Substitutions in a nanobody designed against an Enterococcus PTS EIIA protein

The target is a PTS EIIA type-2 domain-containing protein from Enterococcus.

Target sequence: MNDNLIQLFSETEISNREEAYEFISSQLFSQGSAEALLLKHALYEREETGNIQIDEGVILPHIESELVNQSFVAIIQPKARIQYWSSEIANIELLIVILLSPNESEEGKHKIIDFMRKLADEEFVDRLKTIKTI

Starting nanobody (numbered sequentially, not by an antibody scheme): EVQLVESGGGLVQPGGSLTLSCAASGSFEVKIWDAWYRQAPGKKRELVAGIRTGGRTFYMDSVKGRFTISRDNAKNSVYLQMNSLRAEDTAVYYCAALLAGGPAIPQYWGQGTLVTVSS

Folding the sequences together gives this model.
Amino acid sequence: MNDNLIQLFSETEISNREEAYEFISSQLFSQGSAEALLLKHALYEREETGNIQIDEGVILPHIESELVNQSFVAIIQPKARIQYWSSEIANIELLIVILLSPNESEEGKHKIIDFMRKLADEEFVDRLKTIKTI
Amino acid sequence: EVQLVESGGGLVQPGGSLTLSCAASGSFEVKIWDAWYRQAPGKKRELVAGIRTGGRTFYMDSVKGRFTISRDNAKNSVYLQMNSLRAEDTAVYYCAALLAGGPAIPQYWGQGTLVTVSS
């Protein structure tokens, strides 16, 4: 039922933050829709509350929003490292994106919690840089 | 609920050293990482150093070689050893923790401790 909850995007053609957030929002909403714009805005706003980098070359964009009907985890491996993301973040090789619904089902919550617990494991995160299947 | 309390700030001369401490209290399931941030007057808060639960660390470029983040799990405490301090290190320093164990990924913040580097 939640088969699309955690998805892998290999060799993704994104080269900067705007392209990354456009790619992410396009997984949920039509390009240019009001919802897509609001979601991108929320992702930019999240970075104002703290840096999203969790390891060298790895960022964890994450938000909880009423815009998100079903929680979504995207593991994004850019085709080439994103050399410039922001004044504080560079050389990104892995994005781990977590978009949370405030009203997520119990099954969905459980899967997301299990995934988040794995993020504490440095070797798990390192493996995400090169896996080809979930 | 988690509370973070910083200590160790103060006035120090350029080239001096200071150790900041962050004590955590409350209960939590999983800690992804602990970090130190700083905010200078008129500037945005910036990440200074982070430490993963497994001990891997990373630092902003301007502090590499001068600052060391460490953790004492028995005391639920995180430290920032700051050496070779410069005037530009003057800021309010905040500790932060990124936790997992619910449907949200809350980042907890301390109240801040002021570090002033001045001759």

All structures and outcomes below are computed predictions, not measurements, and real binding may differ.

Round 1 makes V30H+R52K+F58S in the starting nanobody. In CDR1, V30 rests against target R117. In CDR2, R52 forms a salt bridge with target D55, hydrogen-bonds to the L119 backbone and contacts E122, while F58 covers target Q53 and D55. The variant underperforms in silico and is dropped. It has no reliable pose, so the cause is uncertain, though serine would cover much less surface than phenylalanine.

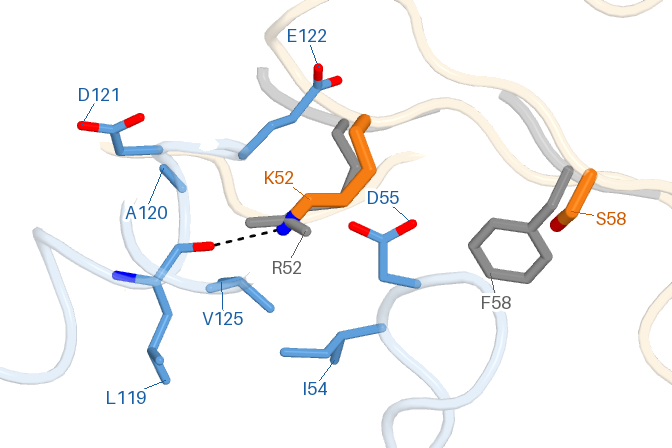
R52K+F58S near target D55, L119 and E122, with old side chains gray, new ones orange and target residues blue. Throughout, dashed lines are the polar contacts of just the one model drawn; only those that persist from model to model count as bonds in the text.

In round 2, G55D+Q107I replaces a CDR2 glycine whose backbone hydrogen-bonds to target E122 and a CDR3 glutamine that hydrogen-bonds to target R46. Predicted affinity falls, and the parent sequence stays. The complex cannot be modelled with confidence, but an aspartate placed beside target E122 could plausibly be repelled.

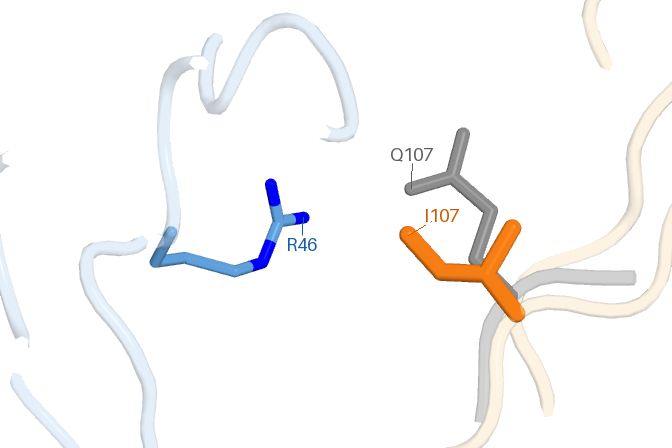
Q107I beside target R46.

Round 3, R52L+R56I, exchanges both CDR2 arginines. R52 pairs with target D55, and R56 forms salt bridges with target D55, E122 and D126. The variant is predicted to bind far worse and is discarded. No dependable pose emerges, probably because the acidic patch now faces hydrocarbon side chains that offer it neither charge nor hydrogen bonds.

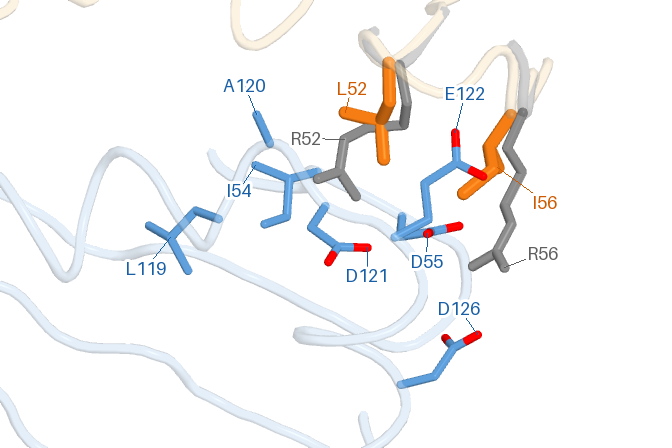
R52L+R56I laid onto the parent's pose, near target D55, E122 and D126.

Round 4 tests T53Q+A104N. T53 in CDR2 only grazes target A120, as A104 in CDR3 does target E64 and L100. Predicted affinity is essentially unchanged, and the parent sequence is kept. The new side chains remain marginal, brushing target A120 and E64 respectively, and binder F58 loses contact with target D55. Longer polar groups seem to find little to engage here.

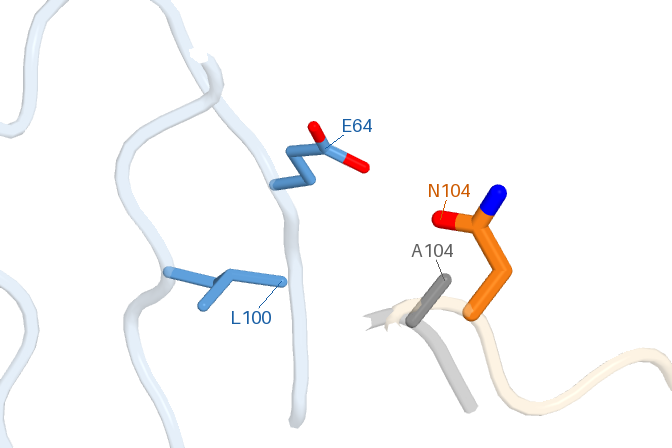
A104N with target E64 and L100.

In round 5, T53A+F58D alters the threonine near target A120 and the ring lying over target Q53 and D55. The pair is predicted to impair binding severely and is not retained. No trustworthy pose is available, but a carboxylate at binder position 58 would remove nonpolar cover and bring negative charge close to target D55. The alanine may also contribute.

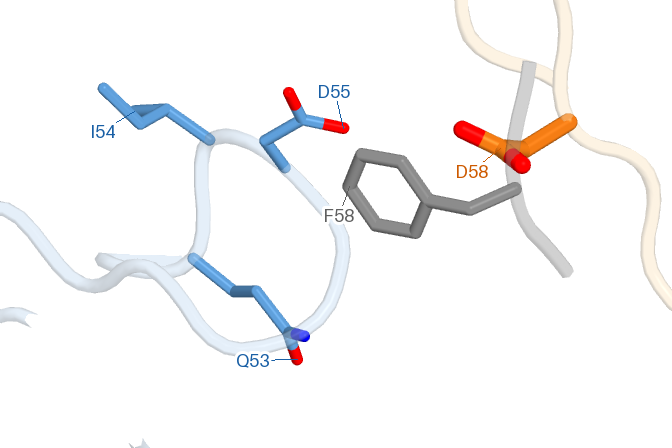
F58D with target Q53, I54 and D55.

Round 6 introduces W33R+I105F. W33 in CDR1 lies against target Q53 and I54, and I105 in CDR3 against target H62, I98 and M116. This variant outperforms the parent sequence in silico and replaces it. R33 keeps the contact with target I54 and hydrogen-bonds to the backbone of target N51 and Q53, while F105 retains the isoleucine's partners and adds target L100 and I112. Binder I32 also gains contact with target I54, and binder R52 a hydrogen bond to the target A120 backbone. Arginine suits exposed backbone carbonyls, and a larger ring may fill the hydrophobic surface more fully, but the two effects cannot be separated.

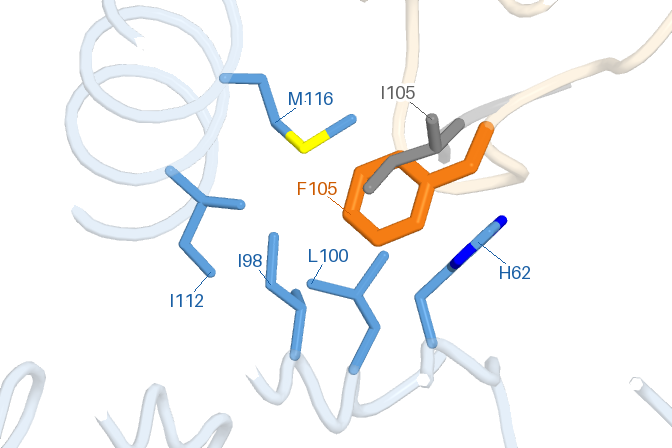
I105F among target H62, I98, L100, I112 and M116.

Round 7, F28Y+T53P+A100V, changes one residue in each CDR. F28 has no persistent target contact, T53 skims target A120 and E122, and A100 sits against target M116 and R117. Predicted affinity rises, and all three substitutions are carried forward. Y28 still lacks a steady partner, P53 settles onto target A120 and V100 contacts target M116, while binder R52 loses its bond to the target A120 backbone. Proline may stiffen CDR2 and valine adds nonpolar bulk beside a methionine, though neither is tested alone.

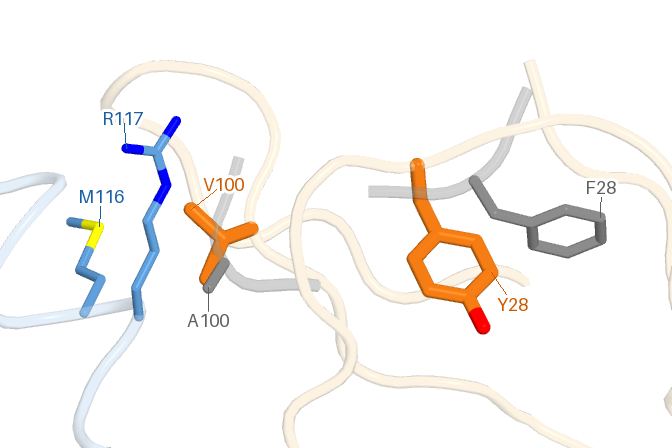
F28Y+A100V, shown with target M116 and R117.

Round 8 applies R33Y+R56E. R33 hydrogen-bonds to the target backbone at N51 and Q53, and R56 pairs with target D55, E122 and D126. Predicted affinity is much lower, so the parent sequence stands. The variant cannot be placed reliably on the target. Charge reversal against the acidic patch is a likely cause, perhaps compounded by loss of the R33 hydrogen bonds.

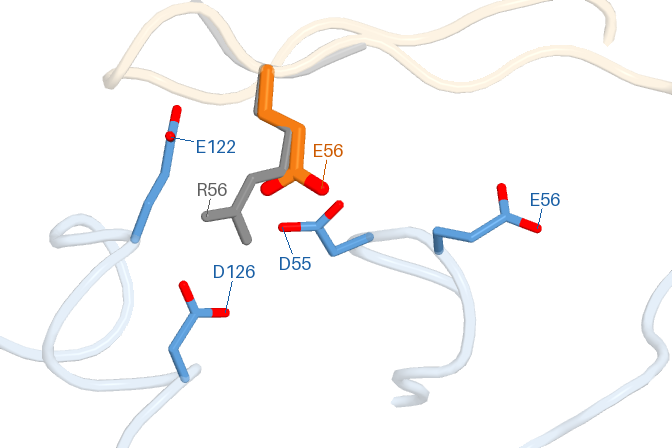
R56E laid onto the parent's pose, near target D55, E56, E122 and D126.

In round 9, R52P+R56H replaces the two arginines that flank target D55 and E122, one of which, R56, also reaches target D126. The variant underperforms in silico by a wide margin and is set aside. Its pose is unresolved. Histidine is shorter than arginine and mostly neutral, so it probably cannot sustain the salt bridges, and proline at position 52 may distort the loop.

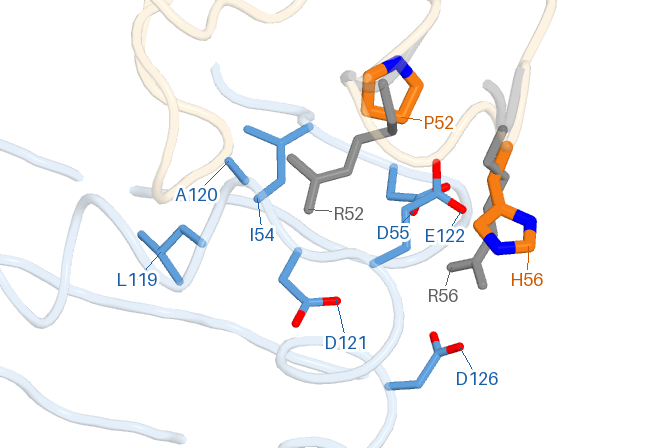
R52P+R56H laid onto the parent's pose, near target D55, L119, E122 and D126.

Round 10 examines F58I+F105N. In the parent sequence, F58 spans target Q53 through E56, and F105 contacts target L60, H62, I98, M116 and L119. The variant is predicted to bind about as well and is not adopted. I58 still covers target Q53 and D55, but N105 leaves the hydrophobic surface and merely brushes target T49. In the framework, Y37 gains contact with target G50, K44 a salt bridge with target E48, and L47 a backbone hydrogen bond to target E88. These gains may offset the lost packing, and the F105 ring appears not to be indispensable.

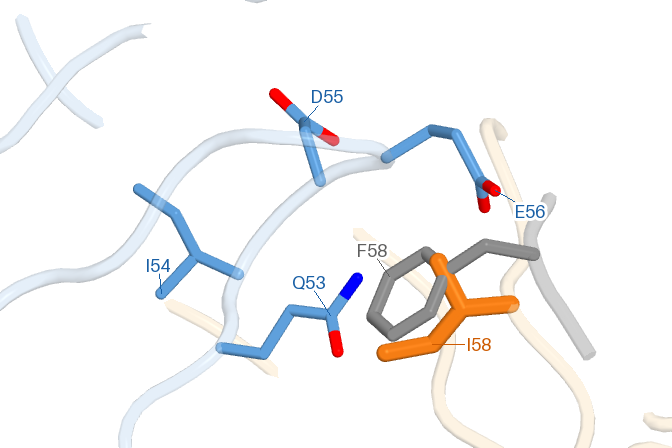
F58I beside target Q53, I54, D55 and E56.

Round 11, F58Y+L98Y+F105S, changes the same two rings together with L98 in CDR3, which lightly touches target R46, I54, L60 and H62. The combination is predicted to impair binding and is rejected. Y58 hydrogen-bonds to the target Q53 backbone, and Y98 bonds to target R46 and the L60 backbone while resting on I54 and L60. S105 only skims target H62. Burying new hydroxyls may cost more than their bonds return, but since round 10 tolerates the loss of F105, the contacts do not clearly explain the result.

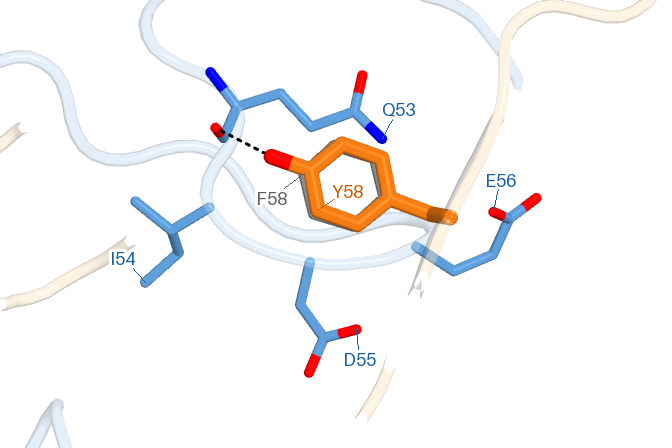
F58Y beside target Q53, I54, D55 and E56.

Round 12 makes R52T+F58W in CDR2, where R52 pairs with target D55 and bonds to the L119 backbone, and F58 lies along target Q53 through E56. Predicted affinity is higher, and the variant becomes the parent sequence. T52 contacts target D55 and hydrogen-bonds to E122, while W58 covers target Q53, I54 and D55. Binder L47 gains a backbone bond to target E88, and binder V100 takes over from V30 against target R117. The salt bridge from position 52 is thus dispensable here, possibly because R56 still supplies positive charge and threonine offers a hydrogen bond. The broader indole may help as well.

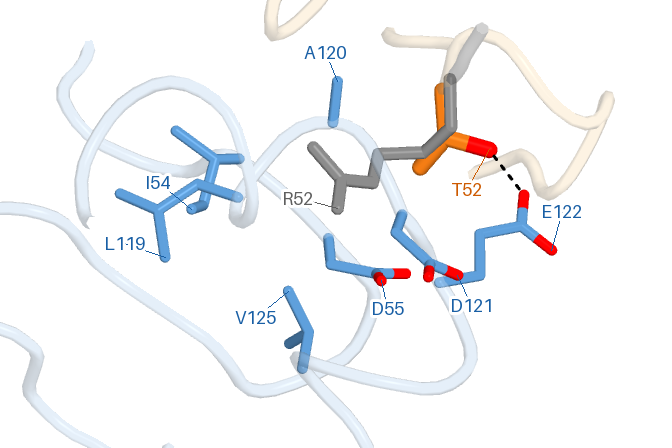
R52T near target D55, L119 and E122.

In round 13, P53A+R56K replaces the proline resting on target A120 and the arginine bridging target D55 and D126. Predicted affinity falls sharply, and neither substitution is kept. A53 still contacts target A120, and K56 preserves both salt bridges, although it lies near target K129. Elsewhere, binder Q107 gains contact with target G50, but binder I32 loses target L119 and A120, and Y37 its bond to the target N51 backbone. The local contacts explain little of so large a drop. A looser loop or lysine's smaller charged group may shift how the nanobody sits.

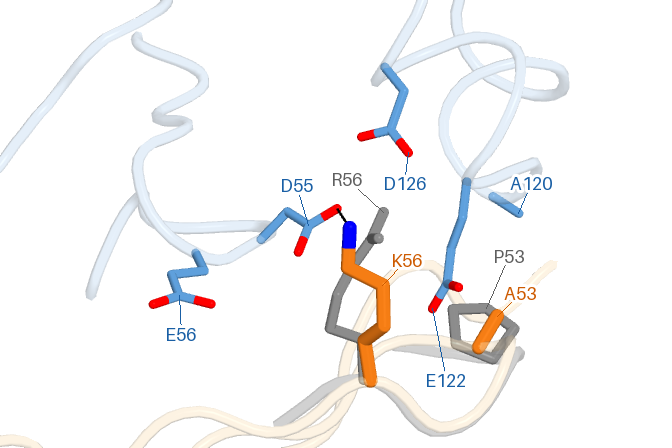
P53A+R56K with target D55, A120, E122 and D126.

Round 14 tests E29S+R56L. E29 in CDR1 forms a salt bridge with target R117, as R56 does with target D55 and D126. The variant is predicted to bind much worse, leaving the parent sequence in place. S29 still hydrogen-bonds to target R117, whereas L56 scarcely reaches the acidic patch. Binder G55 loses its backbone bond to target E122, and F105 its contact with target L119. Added packing by binder V30 and L47 apparently cannot make up for the missing salt bridges.

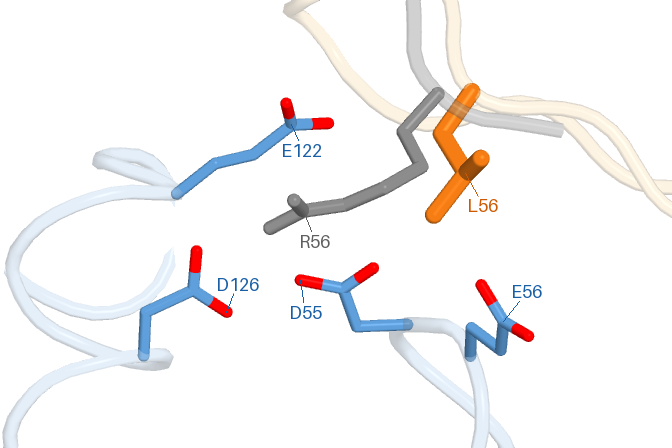
R56L with target D55, E56, E122 and D126.

Round 15 introduces P103L+Q107E in CDR3. P103 contacts target I113, and Q107 grazes target T49, G50 and N51. The pair is predicted to improve binding and is carried forward. L103 reaches across target L100, K109, I112 and I113, while E107 stays peripheral, near target T49 and G50. Binder V30 regains target R117, and P53 loses its packing against target A120. The leucine's wider nonpolar contact is the likelier explanation, although no variant isolates it.

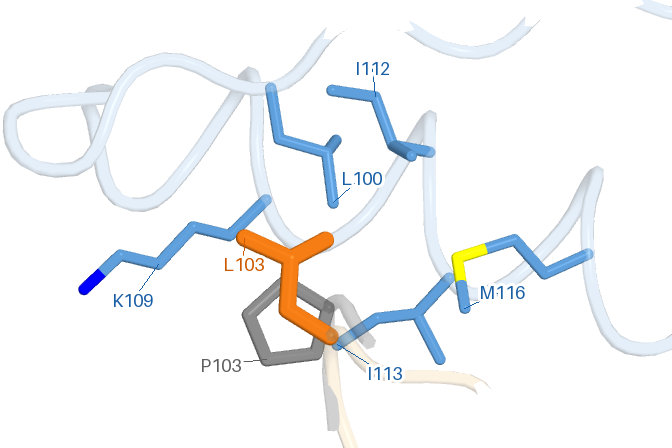
P103L among target L100, K109, I112, I113 and M116.

The best design overall carries F28Y+W33R+R52T+T53P+F58W+A100V+P103L+I105F+Q107E. It is predicted to bind far better than the starting nanobody, with a confidently modelled interface.

Final sequence: EVQLVESGGGLVQPGGSLTLSCAASGSYEVKIRDAWYRQAPGKKRELVAGITPGGRTWYMDSVKGRFTISRDNAKNSVYLQMNSLRAEDTAVYYCAALLVGGLAFPEYWGQGTLVTVSS

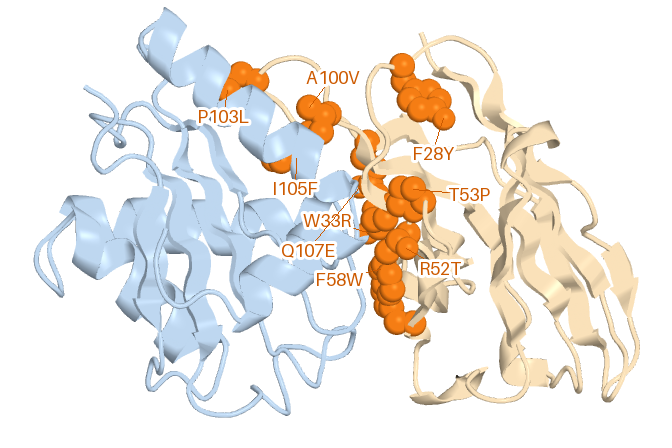
The whole final complex, with the target pale blue, the binder pale orange and side chains that differ from the start as orange spheres.

On this target, the predictions favor an arginine at binder position 56, facing the acidic patch of target D55, E122 and D126. Every variant lacking it strongly underperforms in silico, even with lysine, although each also carries a second substitution. Position 52 can be a small hydrogen-bond donor. Along target N51 to D55, the favored arrangement has binder R33 and Y37 bonding to the backbone and a bulky, largely nonpolar residue such as tryptophan at position 58. Nonpolar binder residues I32, V100, L103 and F105 cover the hydrophobic surface around target I98, L100, I112, I113, M116 and L119, while binder E29 and K44 add salt bridges to target R117 and E48.

The predictions disfavor variants with acidic residues at binder positions 55, 56 or 58, or with serine at 58. They also give no reason to lengthen polar side chains at positions 53 and 104, or to trade nonpolar CDR3 packing for extra hydrogen bonds.